The target is an antibiotic biosynthesis monooxygenase from Mycobacteriaceae, possibly one domain of it. The patch the binder covers is mostly greasy: strand residues L5, L6, L8, P9 and I57, with loop residues I10, L11, L95, P101, A102 and M103 alongside. H7, D54 and D55 add polar spots, and exposed backbone at H7, T93, A102 and S104 can take hydrogen bonds.

The binder is a nanobody, and nearly all its contacts come from its long CDR3 loop. Residues are numbered straight along each chain as shown. Structures and changes in binding alike are computed here, not measured.

Target: MSPTLLHLPILAGQTPETKEFLAELSGPRAQAYAESQRALEVGKEAWFITRSGDDDILVAYLESVDFAVALQRMSASAQPFDRWFKDRLRSCTGLDLDNPPAMSLPELAAYYTES
Starting nanobody: QVQLVESGGGPVEAGGSLRLSCAASGRTFSIGYMAWFRQAPGKEREFLSVLSWDDGSTSIADSVKGRFTMSRDPAKITVYLQMNGLKPEDTAVYYCAARPREYSVFGDHPGWYKDWGQGTQVTVSS

A model of the two together, with the target as the first chain:
């Protein structure tokens, strides 16, 4: 699986909503989240919130078989969890996964795994 | 902070051309992307074009593709919007915006831009 790193804006005033969204992934929606991630062939995903200047940034680290394919599958999905996930991410960040924008991803410069 | 100043707007006849300029000053080393938006009366801001400051690459909205071109002058820390074949529907206030480079998405969402100019009016007569 290949690592991917995303830096996403958090829209003004949306940090509390972003924290609630992420907490649901670890809480009541954890099983649906795991099923969705298996369908996307994403083996690991971690979310971070960090500050840059006066703004909060949502950082996603994930490992997938093929990120472009995962993105395409999520875009095409009408599954209820995937709809909820896309709607919440759009509300928090403005990112529309039904119509994903062009992306400029960080280059993977070094990677260690014990496997 | 980055300060942005637009210029080059004004009245123009339909079919005509204008070149808008946006000069950046202040903490300009933090700029990752610069963009053009416009806002017609009673409408939301519409994305037109974005330029990556690192490599000069651009993306342009389908609605103006083939008529509008974005470019830059790195020495002057200035971006341009060349507007050809202008129509009365292009009448709007045109805004320049800037955002930092750390976001992974190429940007058409106005909420992604931190710094905005005051705008320059373009009025296209029929």
């Amino acid at each position: 699986m290949s690592p991917t790193l995303l830096h996403l804006p958090i829209l003004a005033g949306q940090t509390p909503e972003t924290k609630e969204f992420l907490a649901e992934l670890s809480g009541p929606r954890a099983q649906a989240y795991a099923e969705s991630q298996r369908a996307l062939e994403v083996g690991k995903e971690a979310w971070f919130i960090t500050r840059s200047g006066d703004d909060d940034i949502l950082v996603a680290y994930l490992e997938s078989v093929d990120f472009a394919v995962a993105l395409q599958r999520m875009s095409a999905s009408a599954q209820p969890f995937d709809r909820w996930f896309k709607d919440r991410l759009r509300s928090c960040t403005g990112l529309d996964l039904d119509n994903p924008p062009a992306m400029s991803l960080p280059e993977l410069a070094a990677y260690y795994t014990e496997s | 902070q980055v300060q942005l100043v637009e210029s080059g707007g004004g009245p123009v006849e339909a079919g005509g051309s204008l070149r808008l300029s946006c000069a950046a000053s202040g903490r300009t080393f933090s700029i990752g992307y610069m963009a053009w938006f416009r806002q017609a009366p009673g409408k939301e801001r519409e994305f037109l074009s974005v330029l990556s400051w690192d490599d000069g690459s651009t993306s342009i909205a389908d609605s103006v593709k083939g008529r509008f071109t974005m470019s830059r002058d790195p020495a002057k820390i200035t971006v341009y919007l060349q507007m050809n074949g202008l129509k009365p529907e292009d009448t709007a206030v045109y805004y320049c915006a800037a955002r930092p480079r750390e976001y992974s998405v190429f940007g058409d969402h106005p909420g992604w831009y931190k710094d905005w100019g005051q705008g320059t009016q373009v009025t296209v007569s029929s």

In the starting model, the binder's E102 hydrogen-bonds to the target's S52 and touches I57. Y103 packs on P9 and I57, S104 sits against L6 and H7, V105 on P101 and M103, and F106 on A102. H109 covers L11 and G94, W112 covers P9 and G94, and K114 pairs with D55. This is the first baseline, and each step changes two binder residues.

## Step 1: positions 106 and 112

What if two CDR3 aromatics shrink together, F106→L and W112→A? The pair is predicted to diminish binding greatly, so the baseline stays. F106 packs on A102 and pairs with it backbone to backbone; W112 packs on P9 and G94, and its side chain hydrogen-bonds to the backbone of T93. Neither replacement is placed with confidence. Alanine is too small to cover what tryptophan covers, which probably contributes.

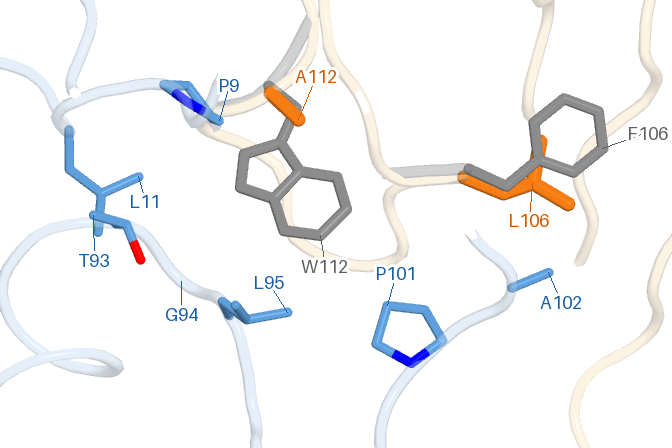
Close-up of F106→L and W112→A near target residues P9, T93, G94 and A102, with old side chains gray, new ones orange and the target blue. The close-ups each come from a single predicted structure, whose polar contacts are dashed; the discussion ignores those that don't recur across predictions.

## Step 2: positions 109 and 111

Can a longer side chain at G111 help if H109 changes too, as H109→Q and G111→M? Together these CDR3 mutations are predicted to diminish binding, and the baseline is kept. M111 does pack on L11, which G111 hardly reaches. But H109 rests on L11 and G94, and Q109 holds no lasting contact. The new contact perhaps fails to repay the lost one.

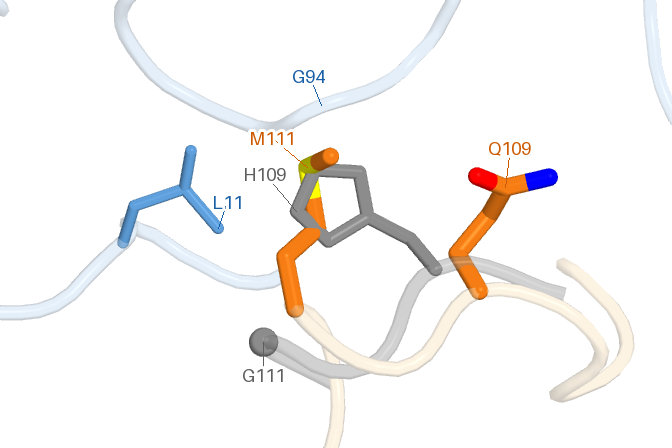
Close-up of H109→Q and G111→M beside target residues L11 and G94.

## Step 3: positions 103 and 104

How does the middle of CDR3 take a charge and a loss of side chain, Y103→R and S104→G? Predicted binding diminishes sharply, and the baseline is unchanged. Y103 packs on P9 and I57. S104 touches L6 and H7, shares backbone hydrogen bonds with H7 and S104 of the target, and adds one from its side chain to the backbone of H7. Glycine has no side chain to make that last bond, a likely part of the loss; the model is unsure where either new residue sits.

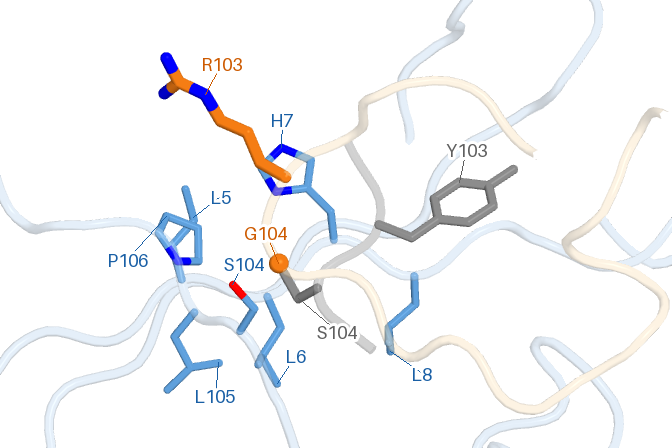
Close-up of Y103→R and S104→G near target residues L6, H7, L8 and S104.

## Step 4: positions 103 and 114

Does proline suit either end of this stretch of CDR3, as Y103→P and K114→P? The two prolines are predicted to diminish binding by a wide margin, so neither is kept. Y103 gives up its packing on P9 and I57, and K114 its salt bridge with D55, with no dependable contact in return. Proline carries no charge, so it cannot replace lysine's attraction to D55, which may be one reason.

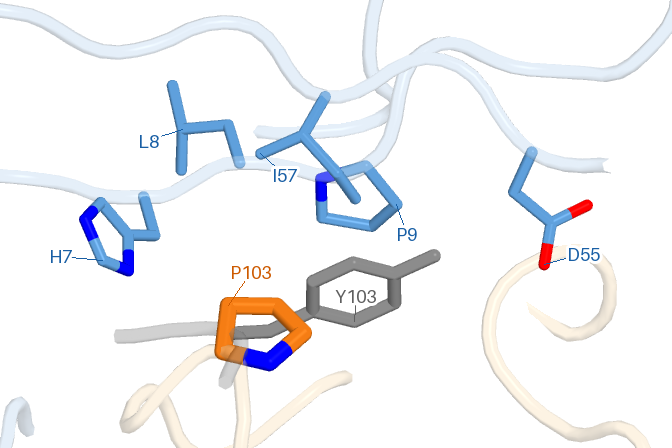
Close-up of Y103→P near target residues L8, P9, D55 and I57.

## Step 5: positions 102 and 103

What if E102 keeps its charge but gets shorter, while its neighbor loses its ring: E102→D and Y103→N? This pair is predicted to diminish binding, and the baseline holds. E102 bonds to S52 and touches I57; Y103 lies on P9 and I57. Both new residues are modelled too uncertainly to assign contacts. Small, polar asparagine is presumably a poor match for the greasy surface under Y103.

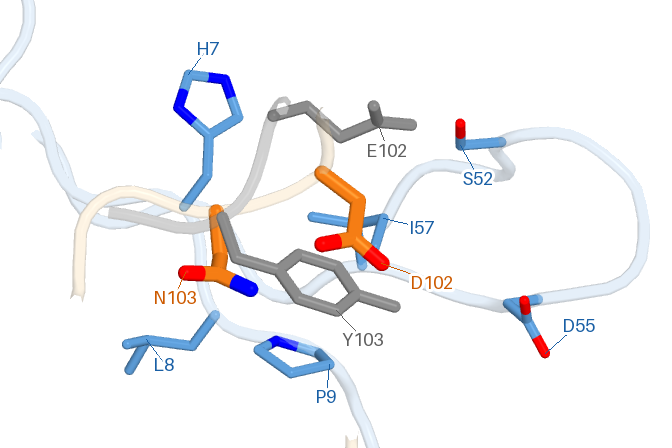
Close-up of E102→D and Y103→N near target residues S52, P9, D55 and I57.

## Step 6: positions 102 and 111

Could a neutral residue at 102 and a long, charged one at 111 do better, through E102→N and G111→R? They are predicted to diminish binding, and are not carried forward. R111 gains packing on L11 and a side-chain bond to the backbone of A12, and Y103 newly touches H7. N102, however, loses the bond to S52 and only grazes H7, D55 and I57. The weakened hold at 102 may outweigh the gains, though the pair cannot settle it.

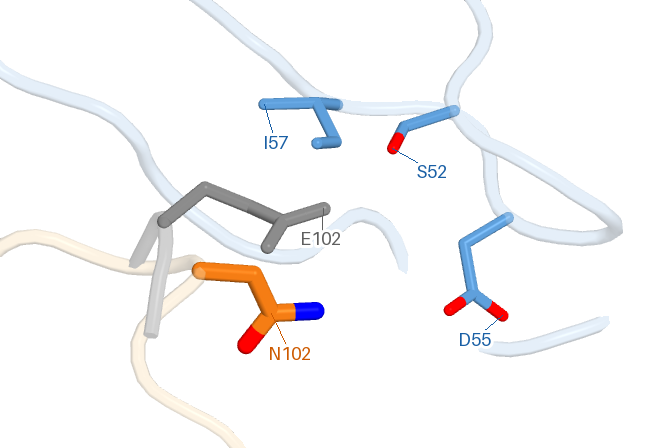
Close-up of E102→N near target residues S52, D55 and I57.

## Step 7: positions 33 and 104

Is there room for a large ring at 104, if CDR1 changes as well: Y33→Q and S104→F? Predicted binding is greatly diminished, and the baseline stands. Y33 makes only slight contact with the target's S104, so it has little to lose. The binder's S104 has more at stake: its contacts with L6 and H7 and its hydrogen bonds. Neither new side chain has a trustworthy position. Phenylalanine cannot make serine's side-chain hydrogen bond, a plausible reason for some of the drop.

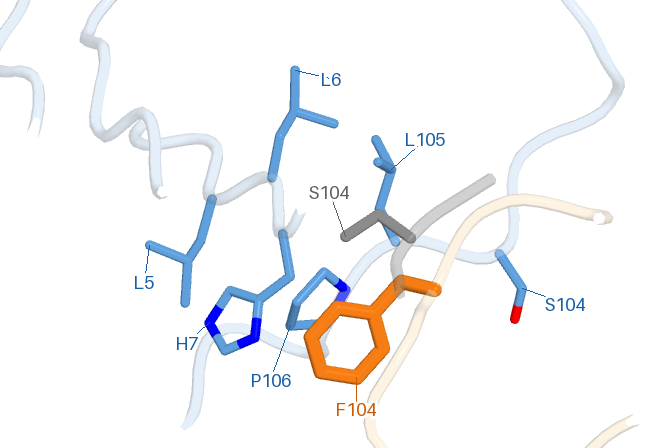
Close-up of S104→F near target residues L6, H7, S104 and P106.

## Step 8: positions 102 and 104

What if the charge at 102 gives way to a greasy side chain and 104 gains one methyl group, as E102→I and S104→T? This pair is predicted to boost binding, and both mutations enter the baseline. I102 drops the bond to S52 but packs on H7 as well as I57. T104 keeps every contact of serine and adds L105. K114 loses its salt bridge with D55, yet the balance is favorable. Isoleucine probably suits this largely nonpolar surface better than glutamate, although the step does not separate the two changes.

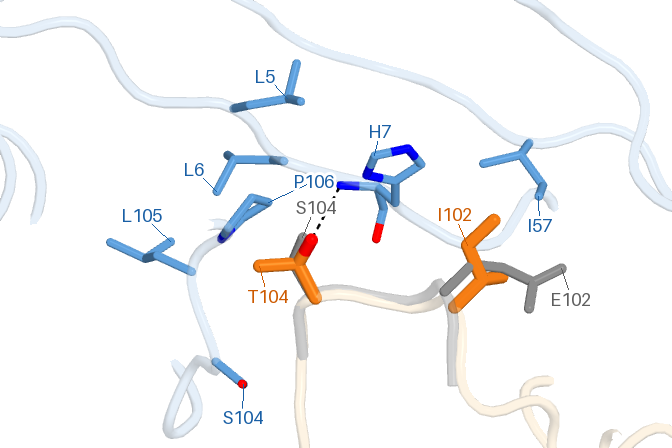
Close-up of E102→I and S104→T near target residues H7, I57, S104 and L105.

## Step 9: positions 104 and 111

With threonine now at 104, does a bulky ring fit there, alongside a small polar residue at 111: T104→Y and G111→S? The prediction is a large drop in binding, so the baseline remains. T104 touches L6, H7 and L105 and keeps its hydrogen bonds to H7 and S104, while G111 scarcely meets L11. Neither replacement settles into a reliable position. Tyrosine's bulk is a likely problem at 104, but serine at 111 is not cleared.

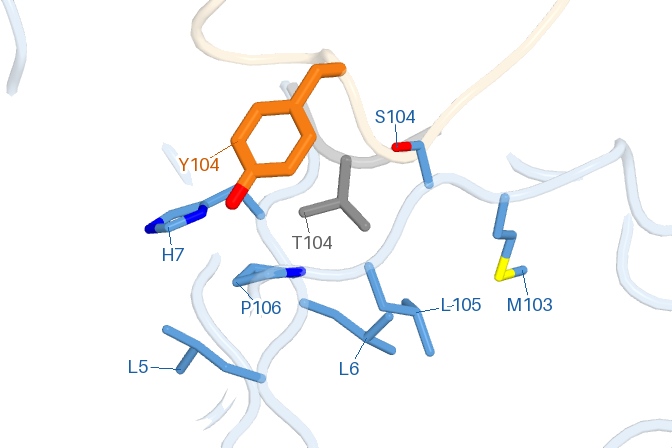
Close-up of T104→Y near target residues L6, H7, S104 and L105.

## Step 10: positions 102 and 104

What follows from restoring the charge at 102 while placing a ring at 104, with I102→E and T104→F? The two are predicted to diminish binding severely, and are dropped. E102 regains its bond to S52 but gives up packing on H7 and I57. F104 packs on L6, H7 and P106, yet keeps only the backbone bond to S104, losing both bonds to H7. W112 also gains L95. The extra packing seems not to make up for the missing hydrogen bonds.

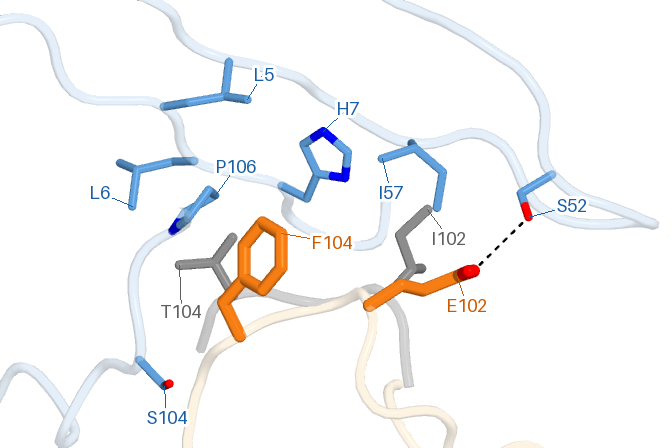
Close-up of I102→E and T104→F near target residues H7, S52, I57 and P106.

## Step 11: positions 104 and 111

Does 104 accept serine again if 111 takes a large ring, as T104→S and G111→Y? Predicted binding falls far below the baseline, which is retained. Threonine's contacts with L6, H7 and L105 are no longer assured, and Y111 has no clear place near L11. The contacts do not show which mutation does the harm.

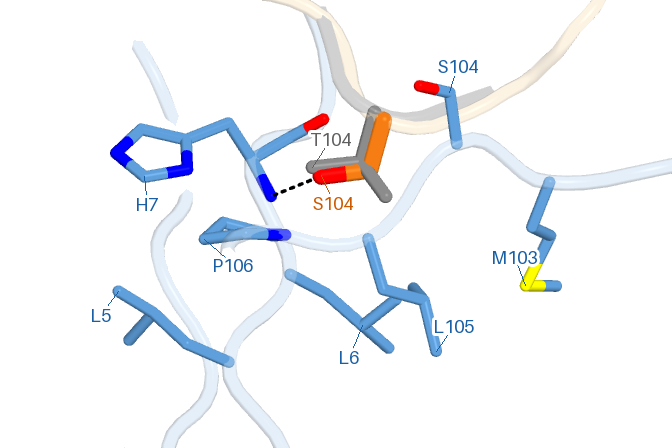
Close-up of T104→S near target residues L6, H7, S104 and L105.

## Step 12: positions 104 and 106

And if that same serine comes with a smaller greasy residue at 106: T104→S and F106→L? Together they are predicted to boost binding, and both join the baseline. S104 keeps its hydrogen bonds and L6, though it loses packing on H7 and L105. L106 keeps the backbone pairing with A102 and now packs on M103 and S104 too. Elsewhere, Q1 in the framework bonds to D54, and V105 gains P9 and L95. Leucine's wider nonpolar contact may help here. The result also casts suspicion on Y111 in the previous step, since serine at 104 is tolerated.

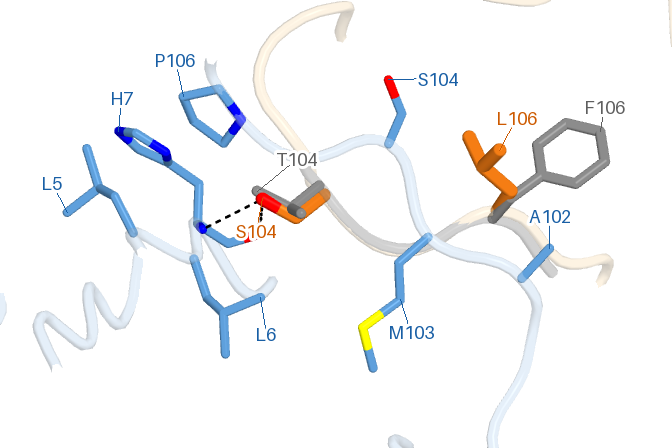
Close-up of T104→S and F106→L near target residues L6, H7, A102, M103 and S104.

## Step 13: positions 101 and 103

How much does one hydroxyl matter, when Y103→F is paired with the charge-preserving R101→K? The pair is predicted to diminish binding, so the baseline is kept. The contacts do not explain it: F103 packs on L8, P9 and I57 just as Y103 does, and residue 101 has no steady contact before or after. Losing tyrosine's polar group may matter, but that is only a guess.

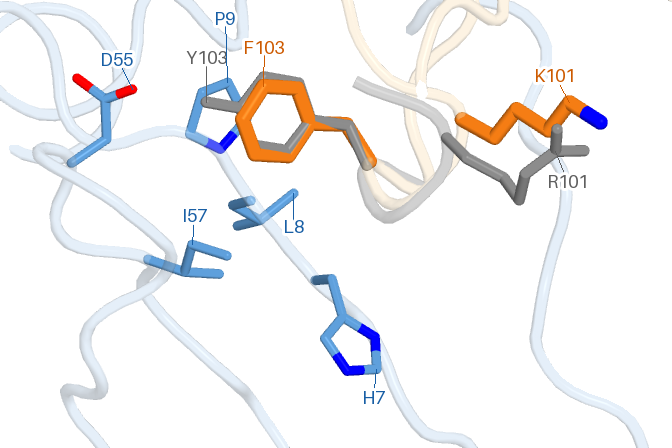
Close-up of R101→K and Y103→F near target residues L8, P9 and I57.

## Step 14: positions 104 and 106

Would two rings fill the site better, with S104→F and L106→F? They are predicted to diminish binding heavily, and the baseline stays. F104 shifts to L8, L95 and M103 and loses all of serine's hydrogen bonds. F106 keeps A102 but not its backbone bond, nor M103 and S104. Q1 releases D54 and V105 releases P9 and L95, while K114 regains its salt bridge with D55. The loss of polar bonds probably outweighs that salt bridge.

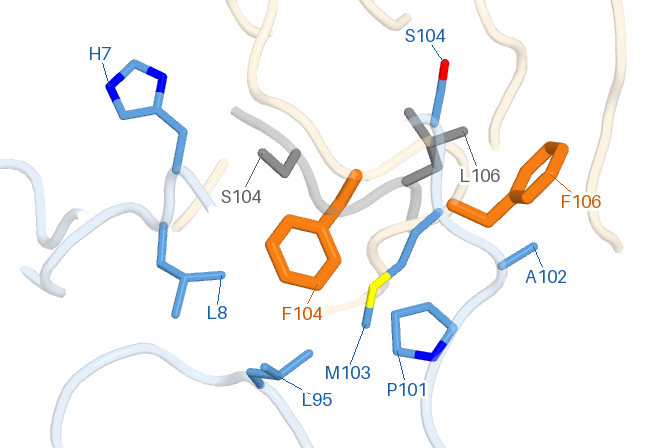
Close-up of S104→F and L106→F near target residues L8, L95, A102 and M103.

## Step 15: positions 106 and 112

Can slightly smaller side chains do the same work, as L106→V and W112→F? Predicted binding diminishes, and neither is adopted. V106 keeps both contacts with A102 but loses M103 and S104. F112 still packs on P9 and G94 but lacks the bond to the backbone of T93, and V105 leaves P9 and L95. Phenylalanine has no polar group to replace tryptophan's, a likely share of the cost.

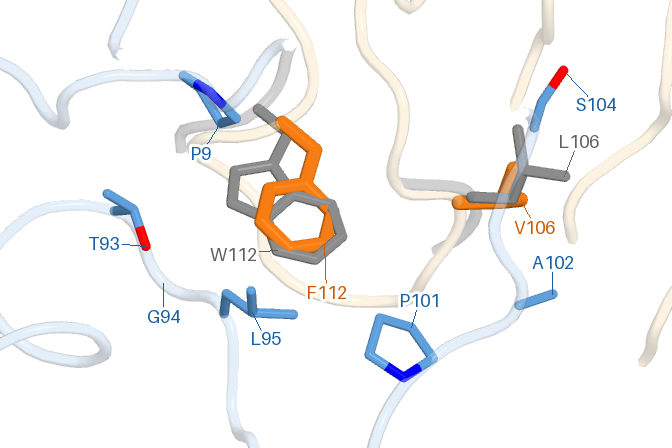
Close-up of L106→V and W112→F near target residues P9, T93, G94 and A102.

## Step 16: positions 99 and 104

Does threonine at 104 still have something to offer, here with R99→Q and S104→T? The pair is predicted to leave binding about unchanged, so the baseline is not replaced. Residue 99 has no steady contact either way. T104 keeps its hydrogen bonds and regains H7 and L105, but Q1 loses D54, Y103 loses L8 and V105 loses L95. Gains and losses appear roughly to cancel.

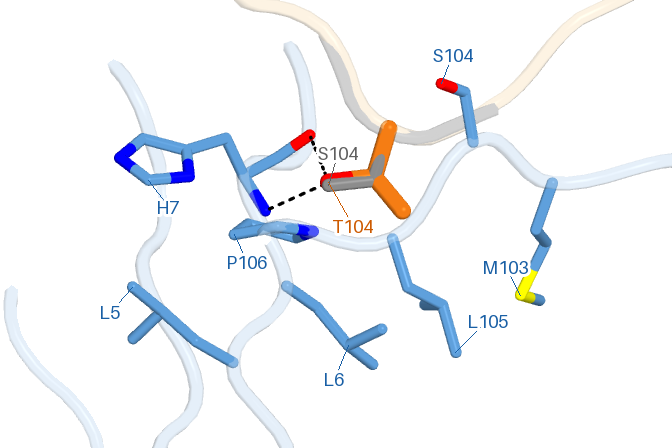
Close-up of S104→T near target residues L6, H7, S104 and L105.

## Step 17: positions 104 and 114

What if 104 gets a larger polar group and 114 reverses its charge: S104→N and K114→D? This is predicted to diminish binding by a large amount, and the baseline holds. N104 keeps L6 and the backbone bonds, and its side chain bonds to the backbone of L5, H7 and S104. K114, which packs on D55 and bonds to the backbone of I10, becomes an aspartate close to D55. Repulsion between the like charges is a probable cause. Q1 also loses D54, and V105 swaps P9 and L95 for L8, while W112 gains L95.

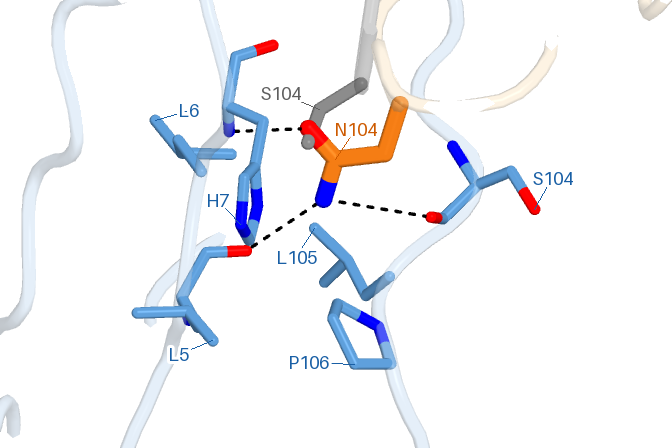
Close-up of S104→N near target residues L5, L6, H7 and S104.

## Step 18: positions 112 and 114

Can a different positive charge work at 114 with a plainer ring at 112, as W112→F and K114→R? Together they are predicted to diminish binding strongly, and neither is kept. R114 forms a salt bridge with D55 but loses the bond to the backbone of I10. F112 again packs on P9 and G94 without the bond to T93, and V105 loses P9 and L95. The stronger pairing with D55 seemingly does not offset the lost bonds.

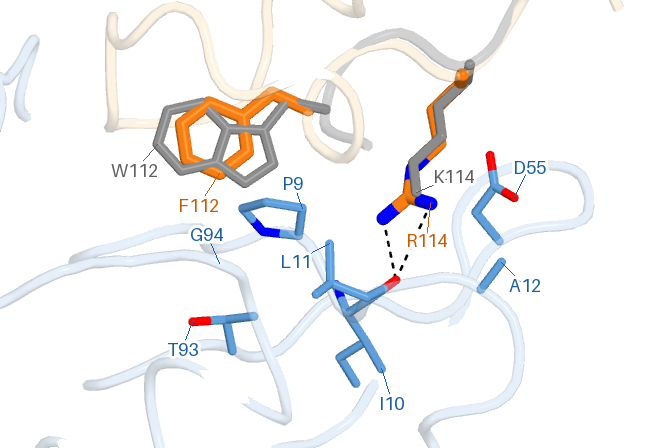
Close-up of W112→F and K114→R near target residues P9, I10, D55, T93 and G94.

## What this target wants from a binder

The best design overall is the baseline set at step 12. It differs from the start by just two mutations, E102→I and F106→L, since 104 is serine again, and its predicted binding is far better than the start's. The model of its interface is moderately confident.

Final nanobody: QVQLVESGGGPVEAGGSLRLSCAASGRTFSIGYMAWFRQAPGKEREFLSVLSWDDGSTSIADSVKGRFTMSRDPAKITVYLQMNGLKPEDTAVYYCAARPRIYSVLGDHPGWYKDWGQGTQVTVSS

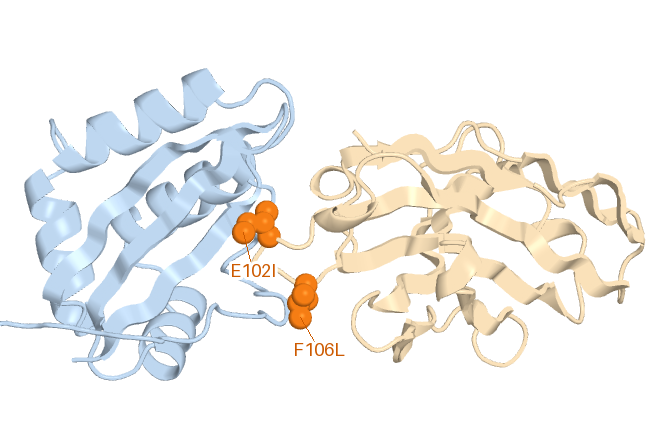
The whole final complex, target pale blue and binder pale orange, with the side chains that differ from the start, I102 and L106, as orange spheres.

The predictions favor a CDR3 that lays greasy side chains on the patch while keeping a few well-placed polar bonds. At 102, isoleucine against H7 does better than the acidic or amide residues tried, though always alongside another change. At 103, keep tyrosine over L8, P9 and I57: arginine, proline, asparagine and even phenylalanine all come in pairs that lose. At 104, choose a small hydroxyl residue. Serine and threonine both appear in improved designs, while every pair with phenylalanine or tyrosine there does much worse.

At 106, leucine looks best, reaching A102, M103 and S104; it fails only beside W112→A. At 112, tryptophan offers both packing on P9 and G94 and a bond to the backbone of T93, and neither alanine nor phenylalanine appears in a successful pair. At 114, lysine is the safest choice near D55. A salt bridge there is not essential, but a negative charge is best avoided. V105 is never changed, and its packing on P9, L95 and P101 is worth preserving.

Keep H109 and G111 too, with less certainty: changes there never help, but they are always tested in pairs. Above all, new contacts alone are a weak guide, because several steps gain them and are still predicted to bind less well.